The starting design is a 118-residue nanobody against an OmpA-like domain-containing protein from a Hydrogenophaga species.

Target sequence: MDVPGTSAFDKGRSAVTPGLARQLNDLGKRLESRPTFRVHIVGNGDEGRSDAANRLLAQDRAMSVRDYLLARGADITRLTTEGKAGSRVLELRVEK

Starting nanobody: EVQLQESGGGLVQAGGSLRLSCAASGSLFNVYMMGWYRQAPGKQREVVAVIIIDGSTKYVDSVKGRFTISRDNAKNTVYLQMNSLKPEDTAVYYCNVAKDLGSFYNEWGKGTLVTVSS

Computed backbone of the complex, before any changes:
Amino acid sequence: MDVPGTSAFDKGRSAVTPGLARQLNDLGKRLESRPTFRVHIVGNGDEGRSDAANRLLAQDRAMSVRDYLLARGADITRLTTEGKAGSRVLELRVEK
Amino acid sequence: EVQLQESGGGLVQAGGSLRLSCAASGSLFNVYMMGWYRQAPGKQREVVAVIIIDGSTKYVDSVKGRFTISRDNAKNTVYLQMNSLKPEDTAVYYCNVAKDLGSFYNEWGKGTLVTVSS
């Protein structure tokens, strides 16, 4: 599941917007009956002044998405995160 | 907003125990989750344990059975009891709250260093 970065987050921000939240709620409902599924979250970031700044923003965005899912009851042991500097797309990789 | 103040970090021998405390003050409306995160040298900040608004707790596998998160609502304080500490637990530990005020976001404490020596 890919979400364009401009739809997922406000520029330079890592807060989960209401639009992204609706998509995450739908994902969460699909995962409730599949407790063995894992989700790998790749945060996006190409808005900073350097690769280091982009990586930190991307990591923060991935953490925000994971934490949103945790607050909604997702299994903490099934969620992993990374930040991808230069990406314009938030990736949610659902794996069996 | 919310101010988070961690304490209880320090140097401890492997196999030892520490108890981290995080006092929360300020506006606590719309807090959905509190937790502990850690950042080891050269790594990104990772979640360790969370306590959700319904009181349920969740732990990553690497700390399950050794760490316990708890909350004292009267003191607005979250604790992390860390037992059977290993050198791999060495990190800066951050307290966190997750809020939803139209957008969902985290607020972080300044961190407390835990060093576990062999």

The nanobody uses both framework and loops to sit on a mostly helical surface. Its Tyr37 and Asn106 hydrogen-bond to target Asp67, while its Val47, Lys58 and Val60 gather around target Ile76. In CDR3, Phe104 makes a backbone-to-backbone hydrogen bond with target Val16 and rests against target Val16, Asp67, Tyr68 and Ala71. Numbering runs sequentially along each chain, without an antibody scheme.

All structures and outcomes here are computed predictions, and real binding may differ. Each candidate is built on the best design so far, the baseline.

## Candidate 1: Met33→Val/Phe104→Tyr

Predicted binding with Met33→Val/Phe104→Tyr worsens sharply. Both original side chains touch target Asp67 and Ala71. Valine shortens one and tyrosine adds a hydroxyl to the other, but the variant has no reliable pose to show which matters.

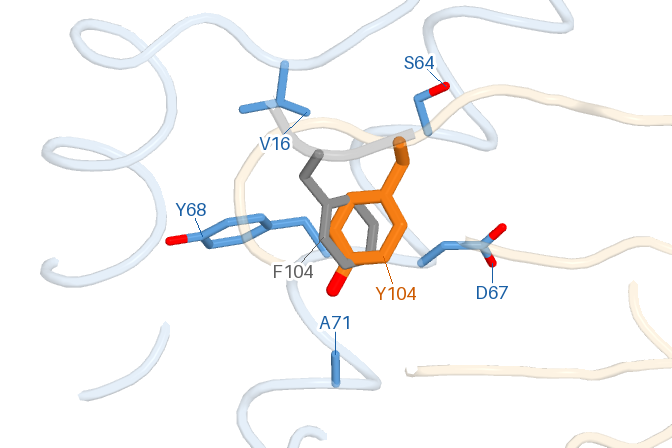
Phe104→Tyr, with the old side chain gray, the new one orange, and target residues including Val16, Asp67 and Tyr68 blue. These views use one predicted model apiece and draw its polar contacts as dashes; the text goes by what most predictions agree on, which may be fewer bonds.

## Candidate 2: Lys58→Gln

For Lys58→Gln, predicted binding is much higher. In CDR2, lysine simply leans on target Gly73 and Ile76. Glutamine hydrogen-bonds to the backbone of target Ala74 and Ile76 and lies against Asp75 and Ile76. A neutral amide can both donate and accept hydrogen bonds, which probably suits this exposed backbone. Although binder Asp61 loses contact with target Thr77, this becomes the baseline.

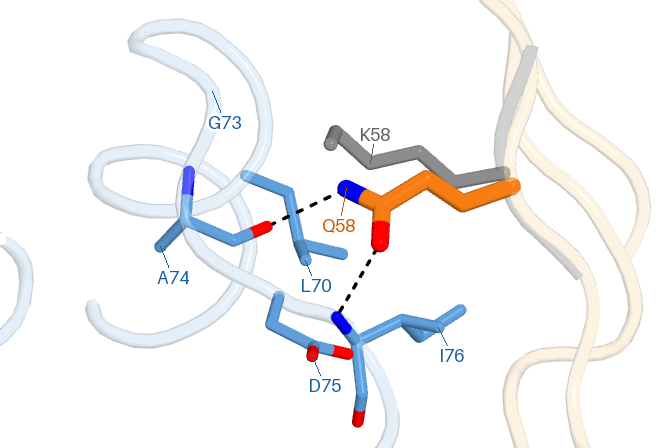
Lys58→Gln beside target Gly73, Ala74, Asp75 and Ile76.

## Candidate 3: Ile52→Tyr

Judged against the baseline, Ile52→Tyr is expected to diminish binding. Tyrosine keeps isoleucine's contact with target Ala71 and adds a hydrogen bond to the backbone of target Leu70. Elsewhere, however, binder Asp100 loses its salt bridge to target Arg72, which may outweigh the local gain.

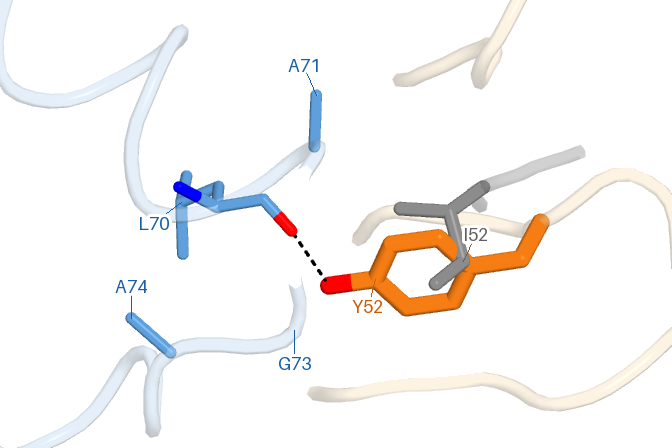
Ile52→Tyr near target Leu70 and Ala71.

## Candidate 4: Ser103→Gly/Phe104→Tyr

The Ser103→Gly/Phe104→Tyr variant is predicted to bind far less strongly than the baseline. Glycine gives up serine's light touch on the target's Ala15–Pro18 stretch. Tyrosine only grazes target Ala15 and Ser64, losing phenylalanine's packing and backbone bond, and binder Asn106 no longer hydrogen-bonds to target Asp67. A floppier loop, the added hydroxyl or both could be unseating CDR3.

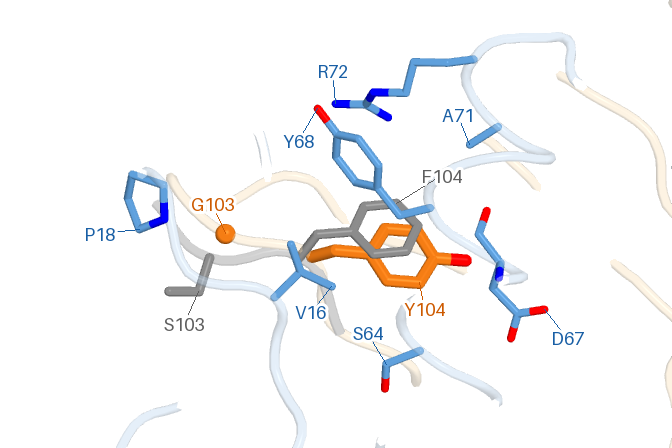
Ser103→Gly/Phe104→Tyr with target Val16, Pro18, Ser64 and Tyr68.

## Candidate 5: Asp100→Gly/Tyr105→Ser

Asp100→Gly/Tyr105→Ser weakens modelled binding. Glycine cannot keep the salt bridge to target Arg72, and serine loses the ring's contact with target Ala15. Binder Phe104 also lets go of target Val16, suggesting that one or both original residues help position the loop.

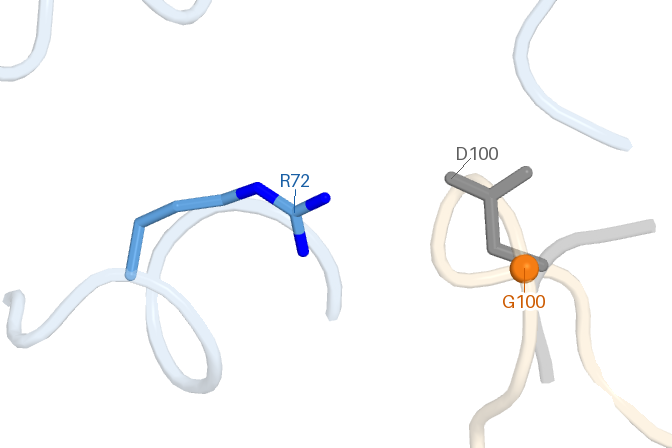
Asp100→Gly opposite target Arg72.

## Candidate 6: Asn106→Leu

Predicted binding with Asn106→Leu roughly holds. Asparagine's hydrogen bond to target Asp67 gives way to broader packing against target Met63, Ser64 and Asp67, while binder Asn96 picks up a hydrogen bond to that aspartate. It looks like an even trade, and the baseline keeps Asn106.

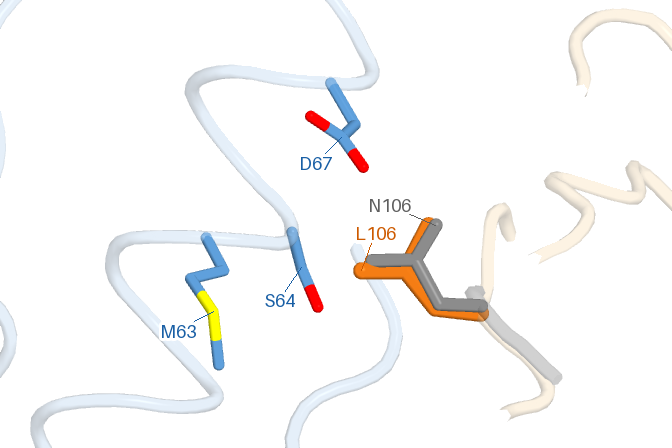
Asn106→Leu alongside target Met63, Ser64 and Asp67.

## Candidate 7: Val50→Phe

For Val50→Phe, computed binding is about steady. Valine scarcely reaches target Leu70, whereas the ring meets both Leu70 and Ile76. Losses elsewhere may cancel this, including binder Val60's contact with target Ile76 and binder Gln44's hydrogen bond to the target Thr81 backbone. Val50 stays.

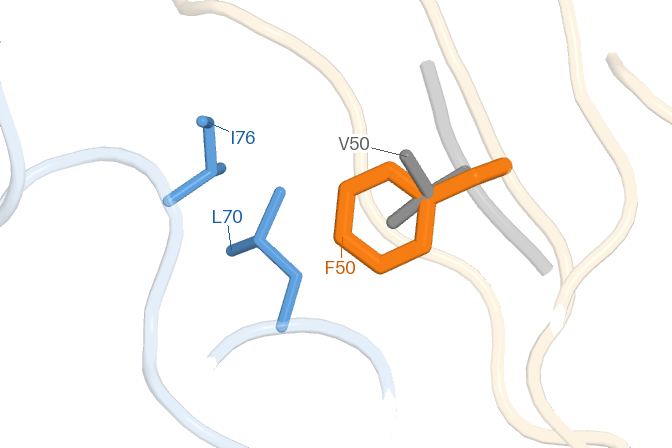
Val50→Phe with target Leu70 and Ile76.

## Candidate 8: Ser103→Gln/Phe104→Leu

Relative to the baseline, Ser103→Gln/Phe104→Leu greatly diminishes predicted binding. Leucine is hydrophobic but lacks the flat ring that lies against target Val16, Tyr68 and Ala71. Shape may therefore matter, though the variant cannot be placed with confidence and the glutamine could also contribute.

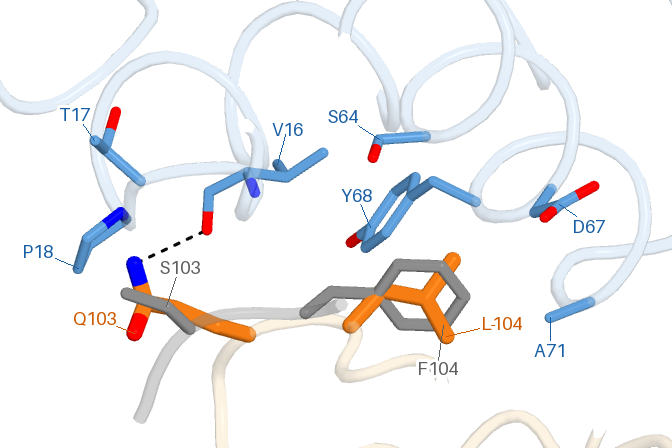
Ser103→Gln/Phe104→Leu near target Val16, Pro18, Tyr68 and Ala71.

## Candidate 9: Gln58→Tyr/Ser103→Gly

The Gln58→Tyr/Ser103→Gly variant is expected to bind much less strongly than the baseline. A bulky ring replaces the amide that bonds to the backbone of target Ala74 and Ile76, and glycine may loosen CDR3. No dependable pose emerges to separate these explanations.

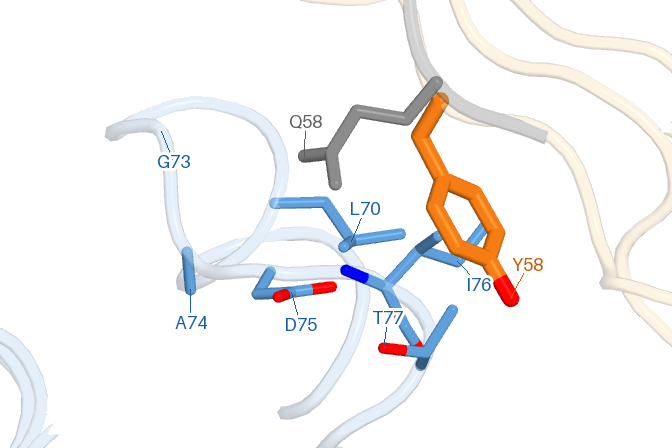
Gln58→Tyr, overlaid on the baseline's pose, beside target Ala74, Asp75 and Ile76.

## Candidate 10: Ser103→Tyr/Asn106→Arg

Ser103→Tyr/Asn106→Arg strengthens predicted binding. Where serine only brushes the surface, tyrosine lies against target Ala15, Thr17 and Pro18 and hydrogen-bonds to target Asp10. Arginine replaces asparagine's hydrogen bond to target Asp67 with salt bridges to both Asp60 and Asp67, a plausible match of a long cation to an acidic helix face. Either replacement could drive the gain, and both enter the baseline.

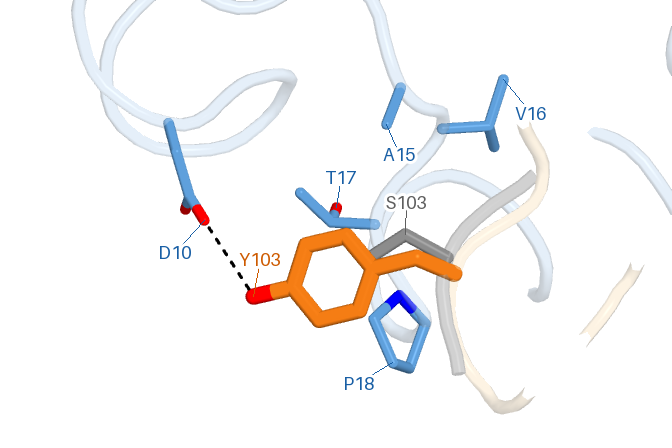
Ser103→Tyr with target Asp10, Ala15, Thr17 and Pro18.

## Candidate 11: Gln58→Glu/Phe104→Lys

Modelled binding with Gln58→Glu/Phe104→Lys worsens greatly. With no trustworthy pose, only chemistry offers clues. Glutamate loses the amide's hydrogen-bond donor and brings negative charge near target Asp75, while lysine puts a charge where phenylalanine meets largely nonpolar partners.

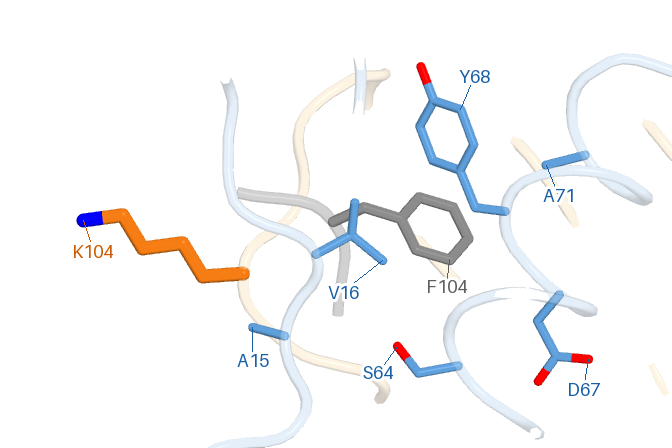
Phe104→Lys, overlaid on the baseline's pose, among target Val16, Asp67, Tyr68 and Ala71.

## Candidate 12: Tyr103→Trp

For Tyr103→Trp, expected binding is essentially steady. Tryptophan also hydrogen-bonds to target Asp10 and covers target Ala15, Thr17 and Pro18, so either aromatic with a donor group seems to serve. The baseline retains tyrosine.

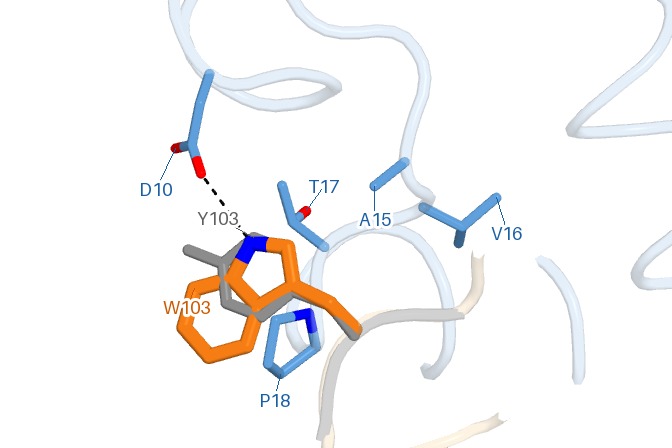
Tyr103→Trp beside target Asp10 and Ala15 through Pro18.

## Candidate 13: Phe104→Tyr/Arg106→Ser

Compared with the baseline, Phe104→Tyr/Arg106→Ser gives greatly diminished predicted binding. Tyrosine keeps the backbone bond to target Val16, but trades contacts with target Asp67 and Ala71 for Ala21. Serine hardly reaches target Asp67 and cannot replace arginine's salt bridges, and binder Asp100 parts from target Arg72. The altered packing and lost charge pairs may both count.

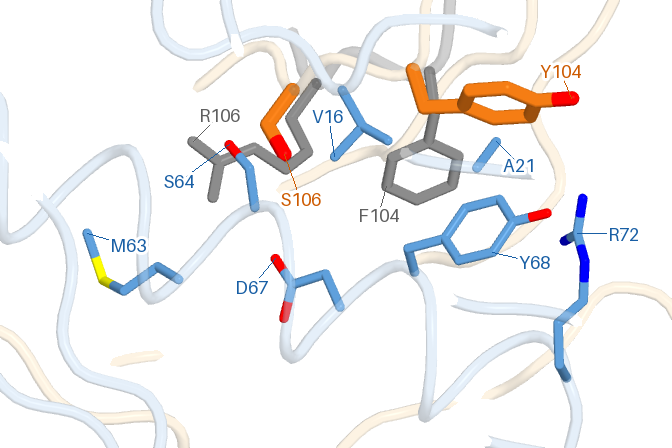
Phe104→Tyr/Arg106→Ser with target Val16, Ala21, Asp67 and Tyr68.

## Candidate 14: Tyr32→Gln/Met34→Arg

The Tyr32→Gln/Met34→Arg variant is predicted to bind more strongly than the baseline, and both replacements are carried forward. The contacts do not explain why. Neither original CDR1 residue touches the target consistently, nor does Arg34, and Gln32 only skims target Ala71.

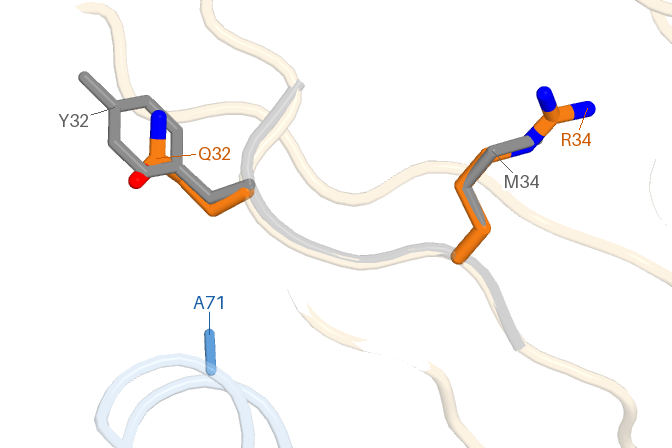
Tyr32→Gln/Met34→Arg shown with target Ala71.

## Candidate 15: Tyr103→Ala/Phe104→Met

Tyr103→Ala/Phe104→Met weakens computed binding. Alanine loses the hydrogen bond to target Asp10 and most of tyrosine's packing. Methionine preserves the backbone bond to target Val16 and contacts with target Asp67 and Tyr68, but no longer packs against Val16 or Ala71. Removing both rings probably leaves this patch poorly covered.

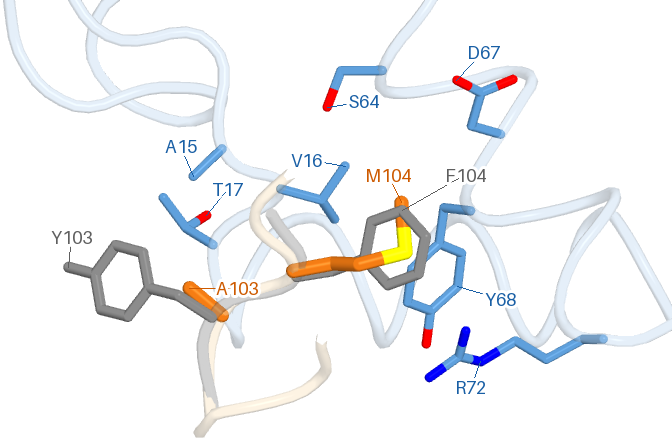
Tyr103→Ala/Phe104→Met near target Ala15, Val16, Asp67 and Tyr68.

## Candidate 16: Asn96→His/Tyr103→Asn

Predicted binding with Asn96→His/Tyr103→Asn worsens. Binder position 96 makes only a glancing contact with target Asp67 either way. Asn103 keeps target Ala15 but loses Asp10, Thr17 and Pro18, and binder Tyr37 and Arg45 lose packing on the target helix. The missing ring is a plausible cause, though histidine's effect is not separated from it.

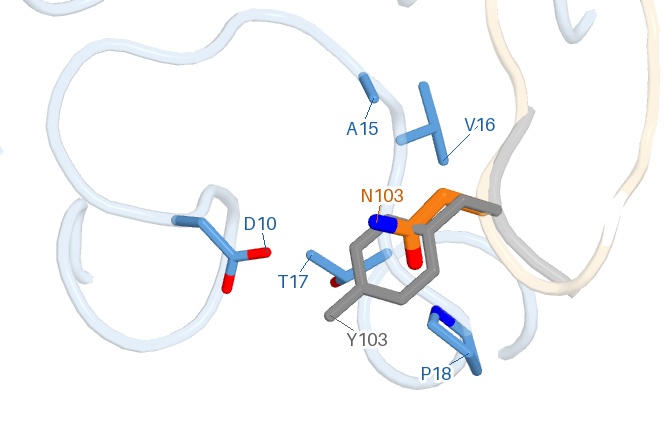
Tyr103→Asn with target Asp10, Ala15, Thr17 and Pro18.

## The resulting design and what the target wants

The best design is candidate 14, carrying Tyr32→Gln/Met34→Arg/Lys58→Gln/Ser103→Tyr/Asn106→Arg. It is predicted to bind far better than the start, and its interface is modelled with confidence.

Final sequence: EVQLQESGGGLVQAGGSLRLSCAASGSLFNVQMRGWYRQAPGKQREVVAVIIIDGSTQYVDSVKGRFTISRDNAKNTVYLQMNSLKPEDTAVYYCNVAKDLGYFYREWGKGTLVTVSS

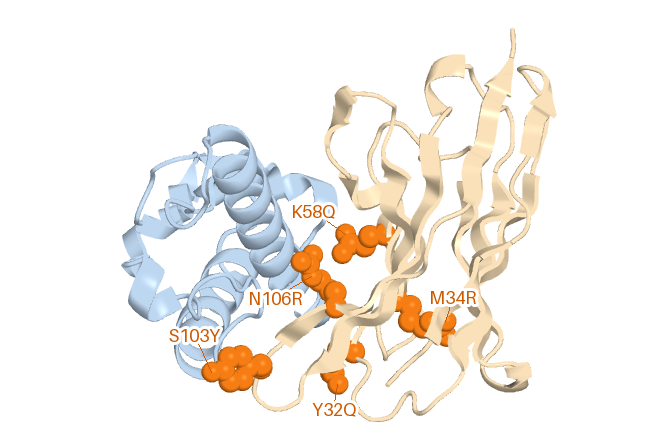
The whole final complex, with the target pale blue, the binder pale orange and side chains that differ from the start as orange spheres.

The predictions favor glutamine at binder position 58, bonding to the backbone of target Ala74 and Ile76. This is the only gain traced to a single replacement. In CDR3 they favor an aromatic hydrogen-bond donor at 103 for target Asp10, phenylalanine at 104 between target Val16 and the helix, and complementary charges: Asp100 for target Arg72, and Arg106 for target Asp60 and Asp67. Binder Met33, Tyr37, Val47 and Val60 supply the surrounding contacts. The Gln32/Arg34 pair is also favored, though position 34 usually points into a nanobody's core, so folding would be worth checking.

The predictions argue against shrinking the CDR3 side chains that touch the target, and against replacing Phe104. Every candidate that changes it fares worse, although each also carries a second replacement. Extra bulk at binder positions 50 and 52 brings no predicted benefit, probably because the new contacts come at the cost of existing ones.